Nanobody variants against a bacterial pleckstrin homology domain

An arginine on one strand of the target lay among aspartates and aromatic rings from all three CDRs of the starting nanobody. The target was a bacterial pleckstrin homology domain-containing protein from Planococcaceae. All structures and binding outcomes here were computed, and none was measured.

Target sequence: MAHKIAYYQVERQIDFHFVQKREESTEYLHATPEGISCKRRRYSWEQLHDISYKPFSSGEGLLYLHTFQGMFSYRVKDNPQHFVNYVKEQVERN

Starting nanobody: EVQLVESGGGLVQPGRSLTLSCAASGFNVYITDATWYRQAPGKQRELVAFISFSQIKYADSVKGRFTISRDNAKNSIYLQMNSLRPEDTALYYCAADIELAGPEGELKYYWGQGTQVTVSS

Computed backbone of the complex, before any changes:
């Protein structure tokens, strides 16, 4: 079964008066046979060497993807422990 | 360091086409949204086109002639300009939100230096 976790995405939106504002939306990270992907980035299993999670008191937190190219953070809506465990298993197998 | 770099400007005859590029340089960076602006000497800056992951918008003066697009693999935004007119002559520059790698996942707004487009016989 494919695993996914919701995160908050920020980007500018433009209205009919051409006024731009940063707005927040919900997007998803997916664990796929090839690695982790979202609308913005793809991370192959070969690139990934770890994943970790830092919770906030609010119940939200930061999910970190540790790659050989750097650390990438995602503000997640819910405790991603199931996703973290699954990804760690995939990283260990590769 | 992170930079936005425009390219593709030049001198062209009316009715011809040009493709402008706006590329984010730097390590592990990613464009999330981008705007093409243009400014002719003595004129106010104007928005030409906007792109994000959810929407695209154009100024009325370029609708049907210009197309904005993105190539995420190259961290680049393009402006295809068809049926160019003398009034399209301007310095074209891009501005973009760029996501940076790091513990906070920073999103910062950058401006390019611009590329000149001149449409003349």
């Amino acid at each position: 079964m494919a695993h996914k976790i919701a995160y908050y995405q920020v980007e500018r939106q433009i209205d009919f008066h051409f006024v731009q504002k940063r707005e927040e939306s919900t997007e998803y990270l997916h664990a796929t046979p090839e690695g982790i992907s979202c609308k913005r980035r793809r991370y192959s299993w070969e690139q990934l060497h770890d994943i970790s999670y830092k919770p906030f008191s609010s119940g939200e937190g930061l999910l970190y993807l540790h790659t050989f190219q750097g650390m990438f953070s995602y503000r997640v809506k819910d405790n991603p422990q199931h996703f973290v465990n699954y990804v760690k298993e995939q990283v260990e197998r590769n | 360091e992170v930079q936005l770099v425009e390219s593709g400007g030049g001198l062209v005859q009316p009715g011809r086409s040009l493709t402008l590029s706006c590329a984010a340089s730097g390590f592990n960076v990613y464009i999330t949204d981008a705007t093409w602006y243009r400014q002719a000497p003595g004129k106010q800056r104007e928005l030409v086109a906007f792109i994000s992951f959810s929407q695209i918008k154009y100024a009325d003066s370029v609708k049907g002639r210009f197309t904005i697009s993105r190539d995420n693999a190259k961290n680049s935004i393009y402006l295809q300009m068809n049926s160019l007119r003398p009034e399209d002559t301007a310095l074209y520059y891009c501005a973009a939100d760029i996501e940076l790698a790091g513990p906070e996942g920073e999103l910062k707004y950058y401006w390019g230096q611009g590329t000149q487009v001149t449409v003349s016989s």

That arginine was target R12, met by binder D33, F50, D97 and Y109. Numbering is sequential along each chain and follows no antibody scheme. Every substitution was made in the binder, on the best design so far, called the incumbent.

Round 1 tested N28G+Y30F in CDR1. N28 had hydrogen-bonded to the backbone of target Q69 and rested on F72, while Y30 lay against target R40 and R41 and bonded to the R40 backbone. The variant ranked higher and became the incumbent. F30 kept the packing without the hydrogen bond, and G28 hardly reached the target. Those bonds seemed dispensable, but the contacts did not explain the gain.

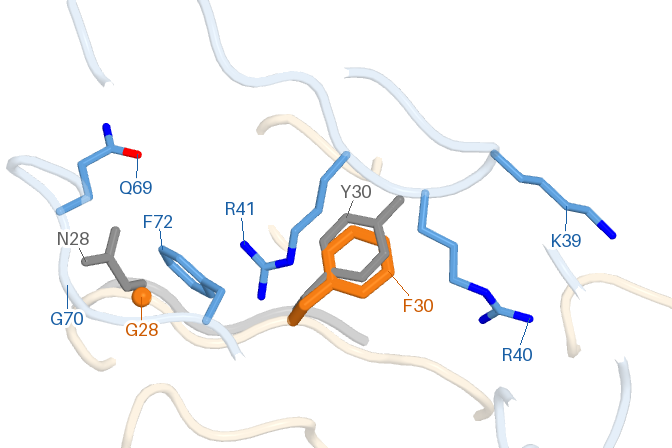
N28G+Y30F near target R40, R41, Q69 and F72, with old side chains gray, new ones orange and target residues blue. Dashes in these pictures mark polar contacts in a single prediction; the discussion ignores those that don't recur across predictions.

Round 2 made F30L+F53D+A59N. F30 had lain on target R40 and R41; in CDR2, F53 packed against K39 and R40, and A59 grazed F18. Predicted affinity increased, and all three were carried forward. L30 and N59 kept similar contacts, while D53 formed a salt bridge with target R40, and binder E99 gained one with R41. Pairing these arginines may have outweighed placing D53 near the like charge of target E11.

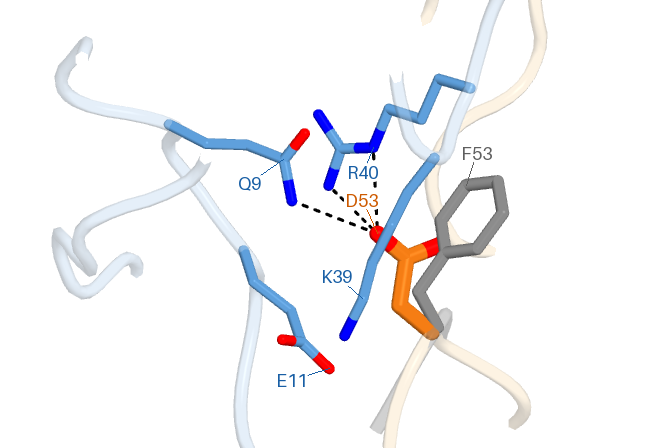
F53D beside target E11, K39 and R40.

Round 3 introduced T32W+S52R+Q55K. T32 in CDR1 had touched target R40; in CDR2, S52 hydrogen-bonded to E11 and Q55 to the I14 backbone. The variant ranked far lower and could not be placed reliably on the target. Crowding, or added positive charge near an arginine-rich surface, was a plausible cause.

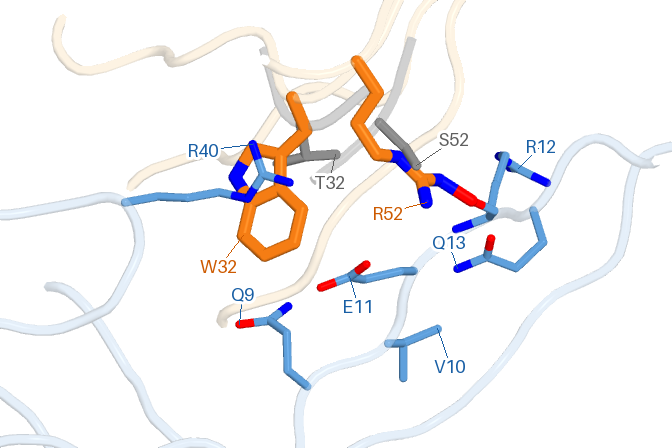
S52R and T32W near target E11, R12 and R40.

Round 4 altered CDR3 with L107W+K108M+Y109Q. L107 had contacted target V10 and R22, K108 skimmed R22, and Y109 leaned on R12. Predicted affinity decreased sharply. W107 reached V10, R12 and R22, but M108 and Q109 made no lasting contact, and binder D97 lost its salt bridge to R22. The larger ring may have disturbed that pairing.

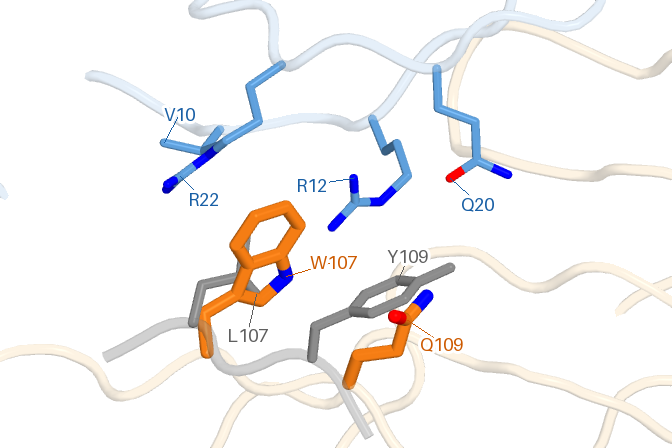
L107W and Y109Q with target V10, R12 and R22.

Round 5 combined D53F+G102Y. D53 had paired with target R40, and the backbone of G102 in CDR3 had bonded to M71 and S73. This was expected to be a much weaker binder. F53 lay against K39 and R40 and Y102 against M71, but the salt bridge was gone, and binder T35 and F50 lost target Q20. The new packing apparently could not cover these losses.

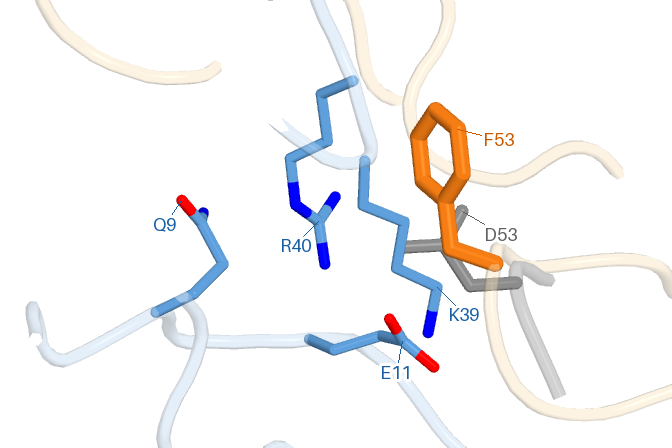
D53F among target Q9, E11, K39 and R40.

Round 6 tried F50I+G102A+G105L. F50 in CDR2 had spanned target R12, Q13, I14 and Q20, G102 bonded to M71 and S73, and G105 only brushed S73. The design ranked far lower, with no dependable binding geometry. Removing the broad ring or restricting the glycine-rich CDR3 could each have been responsible.

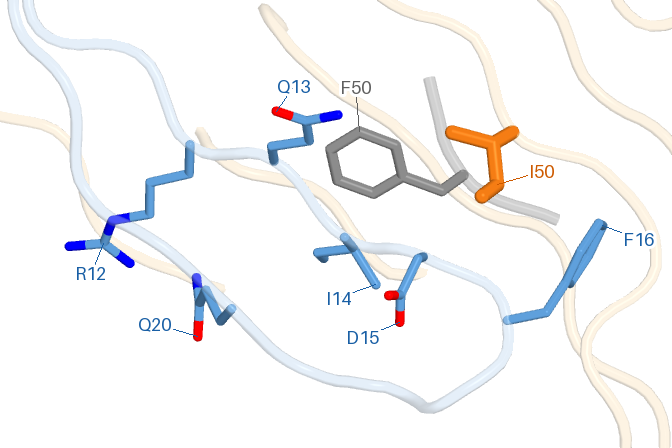
F50I facing target R12, Q13, I14 and Q20.

Round 7 paired Q55D+G102R. Q55 had touched target Q13 and the I14 backbone, and G102 had lain along M71 and S73. A large decrease in predicted affinity followed, and the binding mode was uncertain. Aspartate may have been too short to reach I14, or arginine poorly accommodated beside M71.

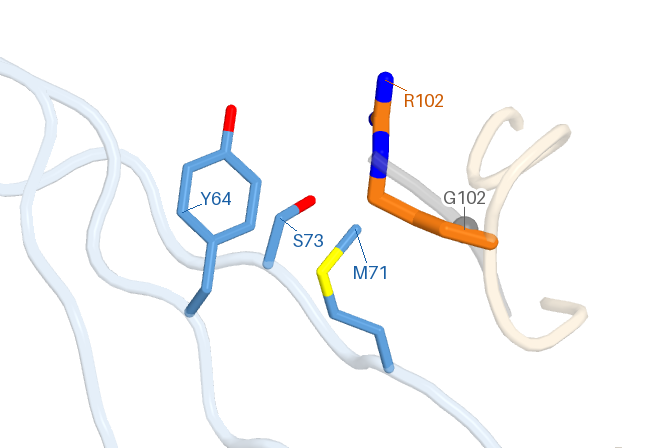
G102R near target Y64, M71 and S73.

Round 8 made D53F+L107Q+Y109D, at residues that had contacted target R40, V10 and R22, and R12, respectively. The variant ranked lower. D109 gained a salt bridge with R12, but Q107 made only glancing contact, and F53 traded the R40 charge pair for packing. The new bridge probably did not repay what was lost.

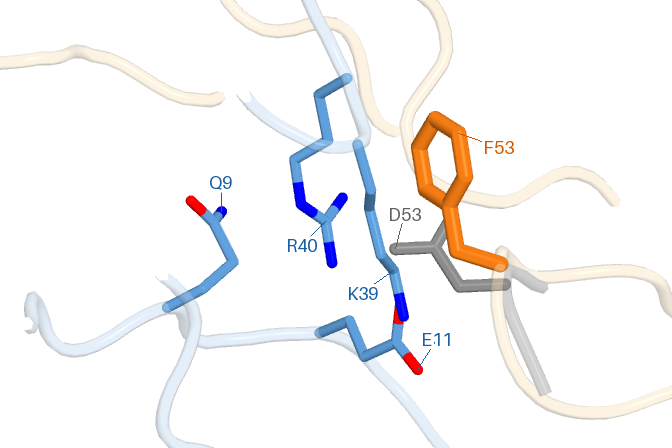
D53F next to target E11, K39 and R40.

Round 9 tested L30D+D53F+G102Y. L30 had rested on target R40 and R41, D53 paired with R40, and G102 bonded to M71 and S73. Predicted affinity increased, making this the incumbent. D30 formed salt bridges with both arginines and touched F72, F53 spread over Q9, E11, K39 and R40, and Y102 lay on M71. Only L30D separated this variant from that of round 5, so it accounted for the reversal. An acid at 30 likely satisfied the arginines, freeing position 53 to pack without repelling target E11.

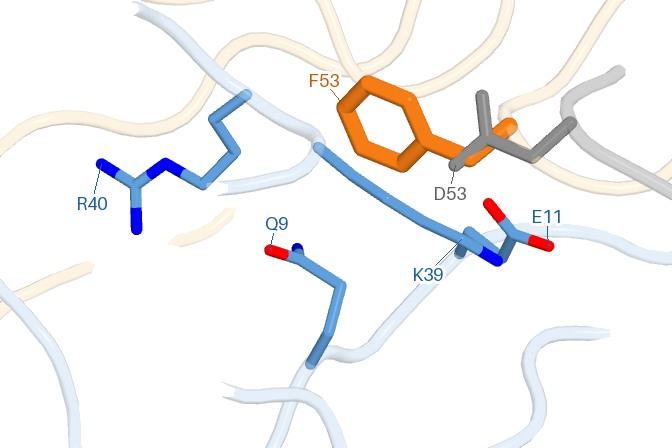
D53F with target Q9, E11, K39 and R40.

Round 10 introduced D33K+F50Y+P103V. D33 in CDR1 had hydrogen-bonded to the backbone of target R12, F50 covered R12 through I14 and Q20, and P103 in CDR3 grazed Y64. The result ranked far lower and had no trustworthy placement. Lysine beside R12 was a likely source of repulsion, although the other substitutions could have contributed.

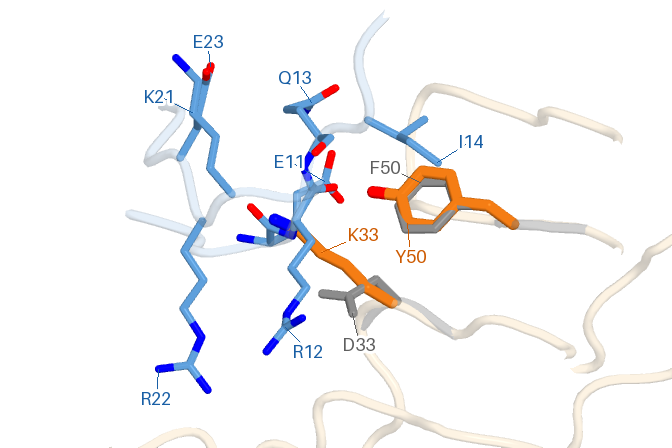
F50Y and D33K near target R12, Q13, I14 and R22, with the variant laid onto the earlier design's pose.

Round 11 tried G28L+S54L+N59F. G28 had shared a backbone hydrogen bond with target Q69, S54 in CDR2 bonded to E11 and Q13, and N59 skimmed F18. Predicted affinity decreased greatly. L28 packed against Q69 and F72, L54 against Q13 and F59 against F18, but the old hydrogen bonds vanished, as did those from framework N72 and N75 to target R41. Hydrophobic contact seemed a poor replacement for these polar links.

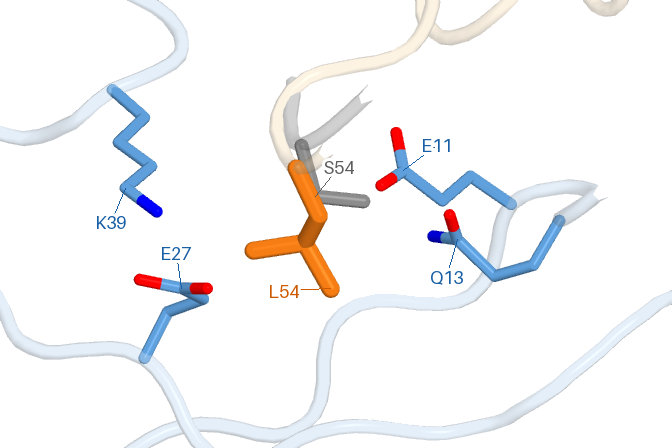
S54L beside target E11 and Q13.

Round 12 made D33S+F53Y+D97E. D33 had held target R12, F53 covered Q9, E11, K39 and R40, and D97 in CDR3 formed salt bridges with R12 and R22. The variant was expected to be a far weaker binder, and its contacts could not be assigned. Changing both aspartates around R12 may have spoiled a close fit.

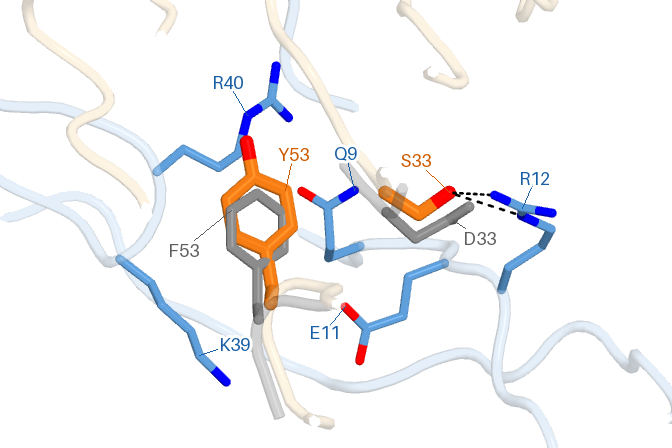
F53Y and D33S near target E11, R12, K39 and R40.

Round 13 combined D30F+N59A+D97E. D30 had paired with target R40 and R41, N59 scarcely met F18, and D97 paired with R12 and R22. It ranked much lower, without a reliable complex. Loss of the charge at 30 was a likely cause, and the longer acid at 97 may also have fitted poorly.

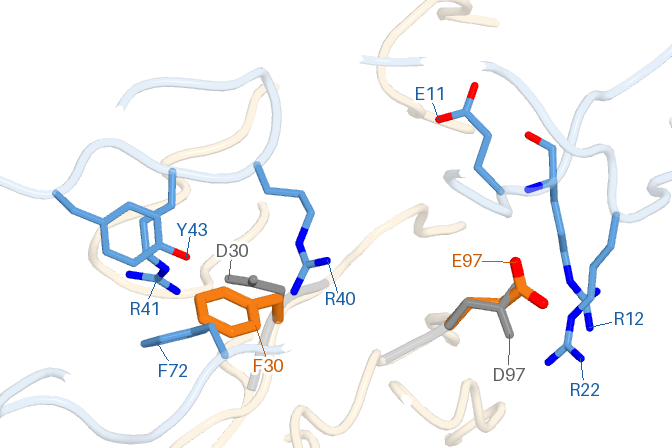
D30F and D97E near target R12, R22, R40 and R41, with the variant superimposed on the earlier design's pose.

Round 14 tested T32A+Y58H. T32 now only brushed target Q9, V10 and E11, and Y58 in CDR2 hardly reached F18. Predicted affinity decreased steeply, and no clear binding mode emerged. Such light contacts did not explain the result.

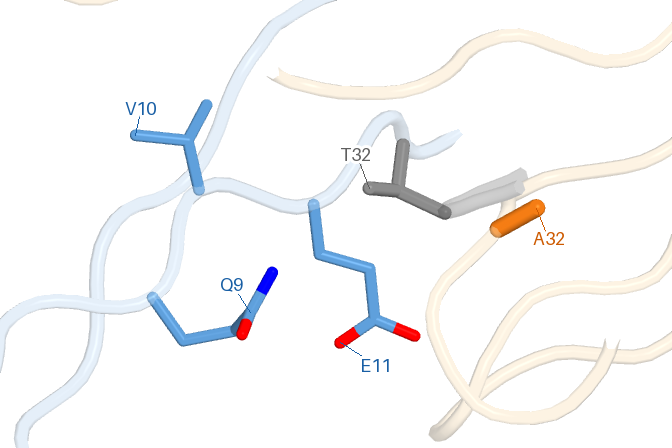
T32A beside target Q9, V10 and E11.

Round 15 introduced G28N+D30F+Y109D. G28 had bonded to target Q69, D30 paired with R40 and R41, and Y109 rested on R12. The variant ranked far lower. N28 lost the backbone bond, F30 packed against the arginines without balancing their charge, and D109 paired with R12. As in round 8, an acid at 109 apparently could not make up for one lost near R40.

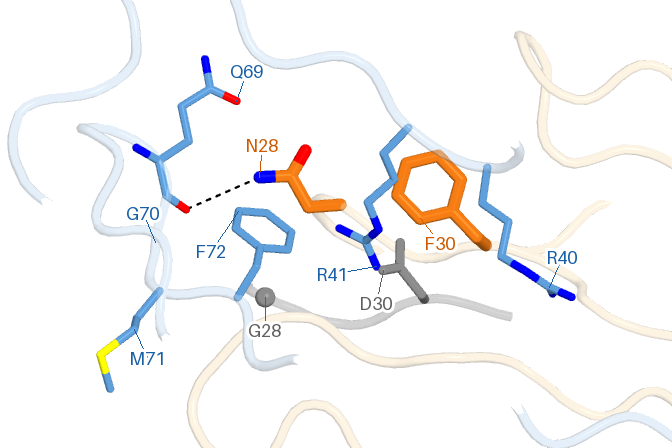
D30F and G28N with target R40, R41, Q69 and F72.

Round 16 made D30S+E104R. D30 had formed salt bridges with target R40 and R41, and E104 in CDR3 with target K54. This was expected to be a weaker binder. S30 barely reached the arginines, and R104 only grazed target F56 and L62. Lost charge pairing at either site could have explained the decline.

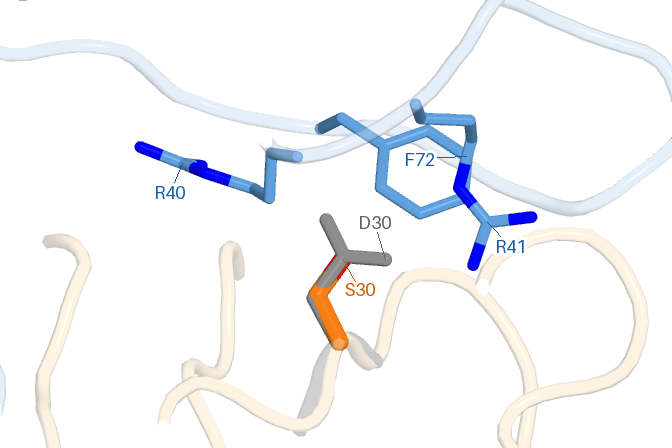
D30S near target R40, R41 and F72.

The round 9 design was the best overall and ranked far higher than the start, with a confidently predicted interface. Its net substitutions were N28G+Y30D+A59N+G102Y.

Final nanobody: EVQLVESGGGLVQPGRSLTLSCAASGFGVDITDATWYRQAPGKQRELVAFISFSQIKYNDSVKGRFTISRDNAKNSIYLQMNSLRPEDTALYYCAADIELAYPEGELKYYWGQGTQVTVSS

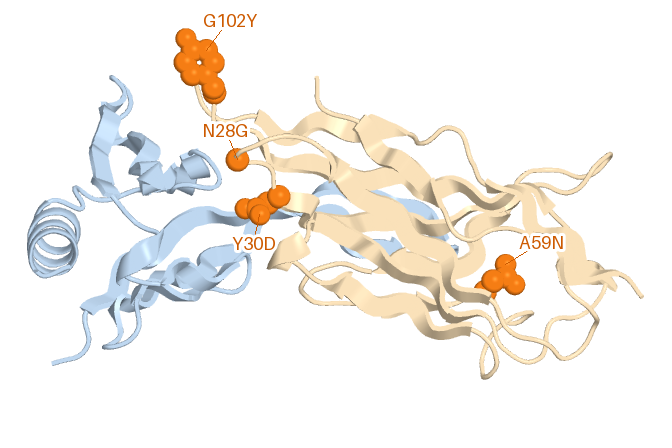
The whole final complex, with the target pale blue, the binder pale orange and side chains that differ from the start as orange spheres.

The predictions favored a binder that met this target's basic residues with well-placed acids. The clearest case was aspartate at 30, facing target R40 and R41, with phenylalanine at 53 packing alongside. The favored design also kept D33 at target R12, D97 between R12 and R22, and E104 at K54. Aromatic F50 and Y109 and aliphatic L107 supplied packing on the strands, while small polar S52 and S54 hydrogen-bonded to target E11. Support for these other positions was less direct, because they changed only in groups. The predictions disfavored variants that left R40 without an acid at 30 or 53, added positive charge at the interface, disturbed the residues around R12, or replaced the CDR2 serines with bulky side chains.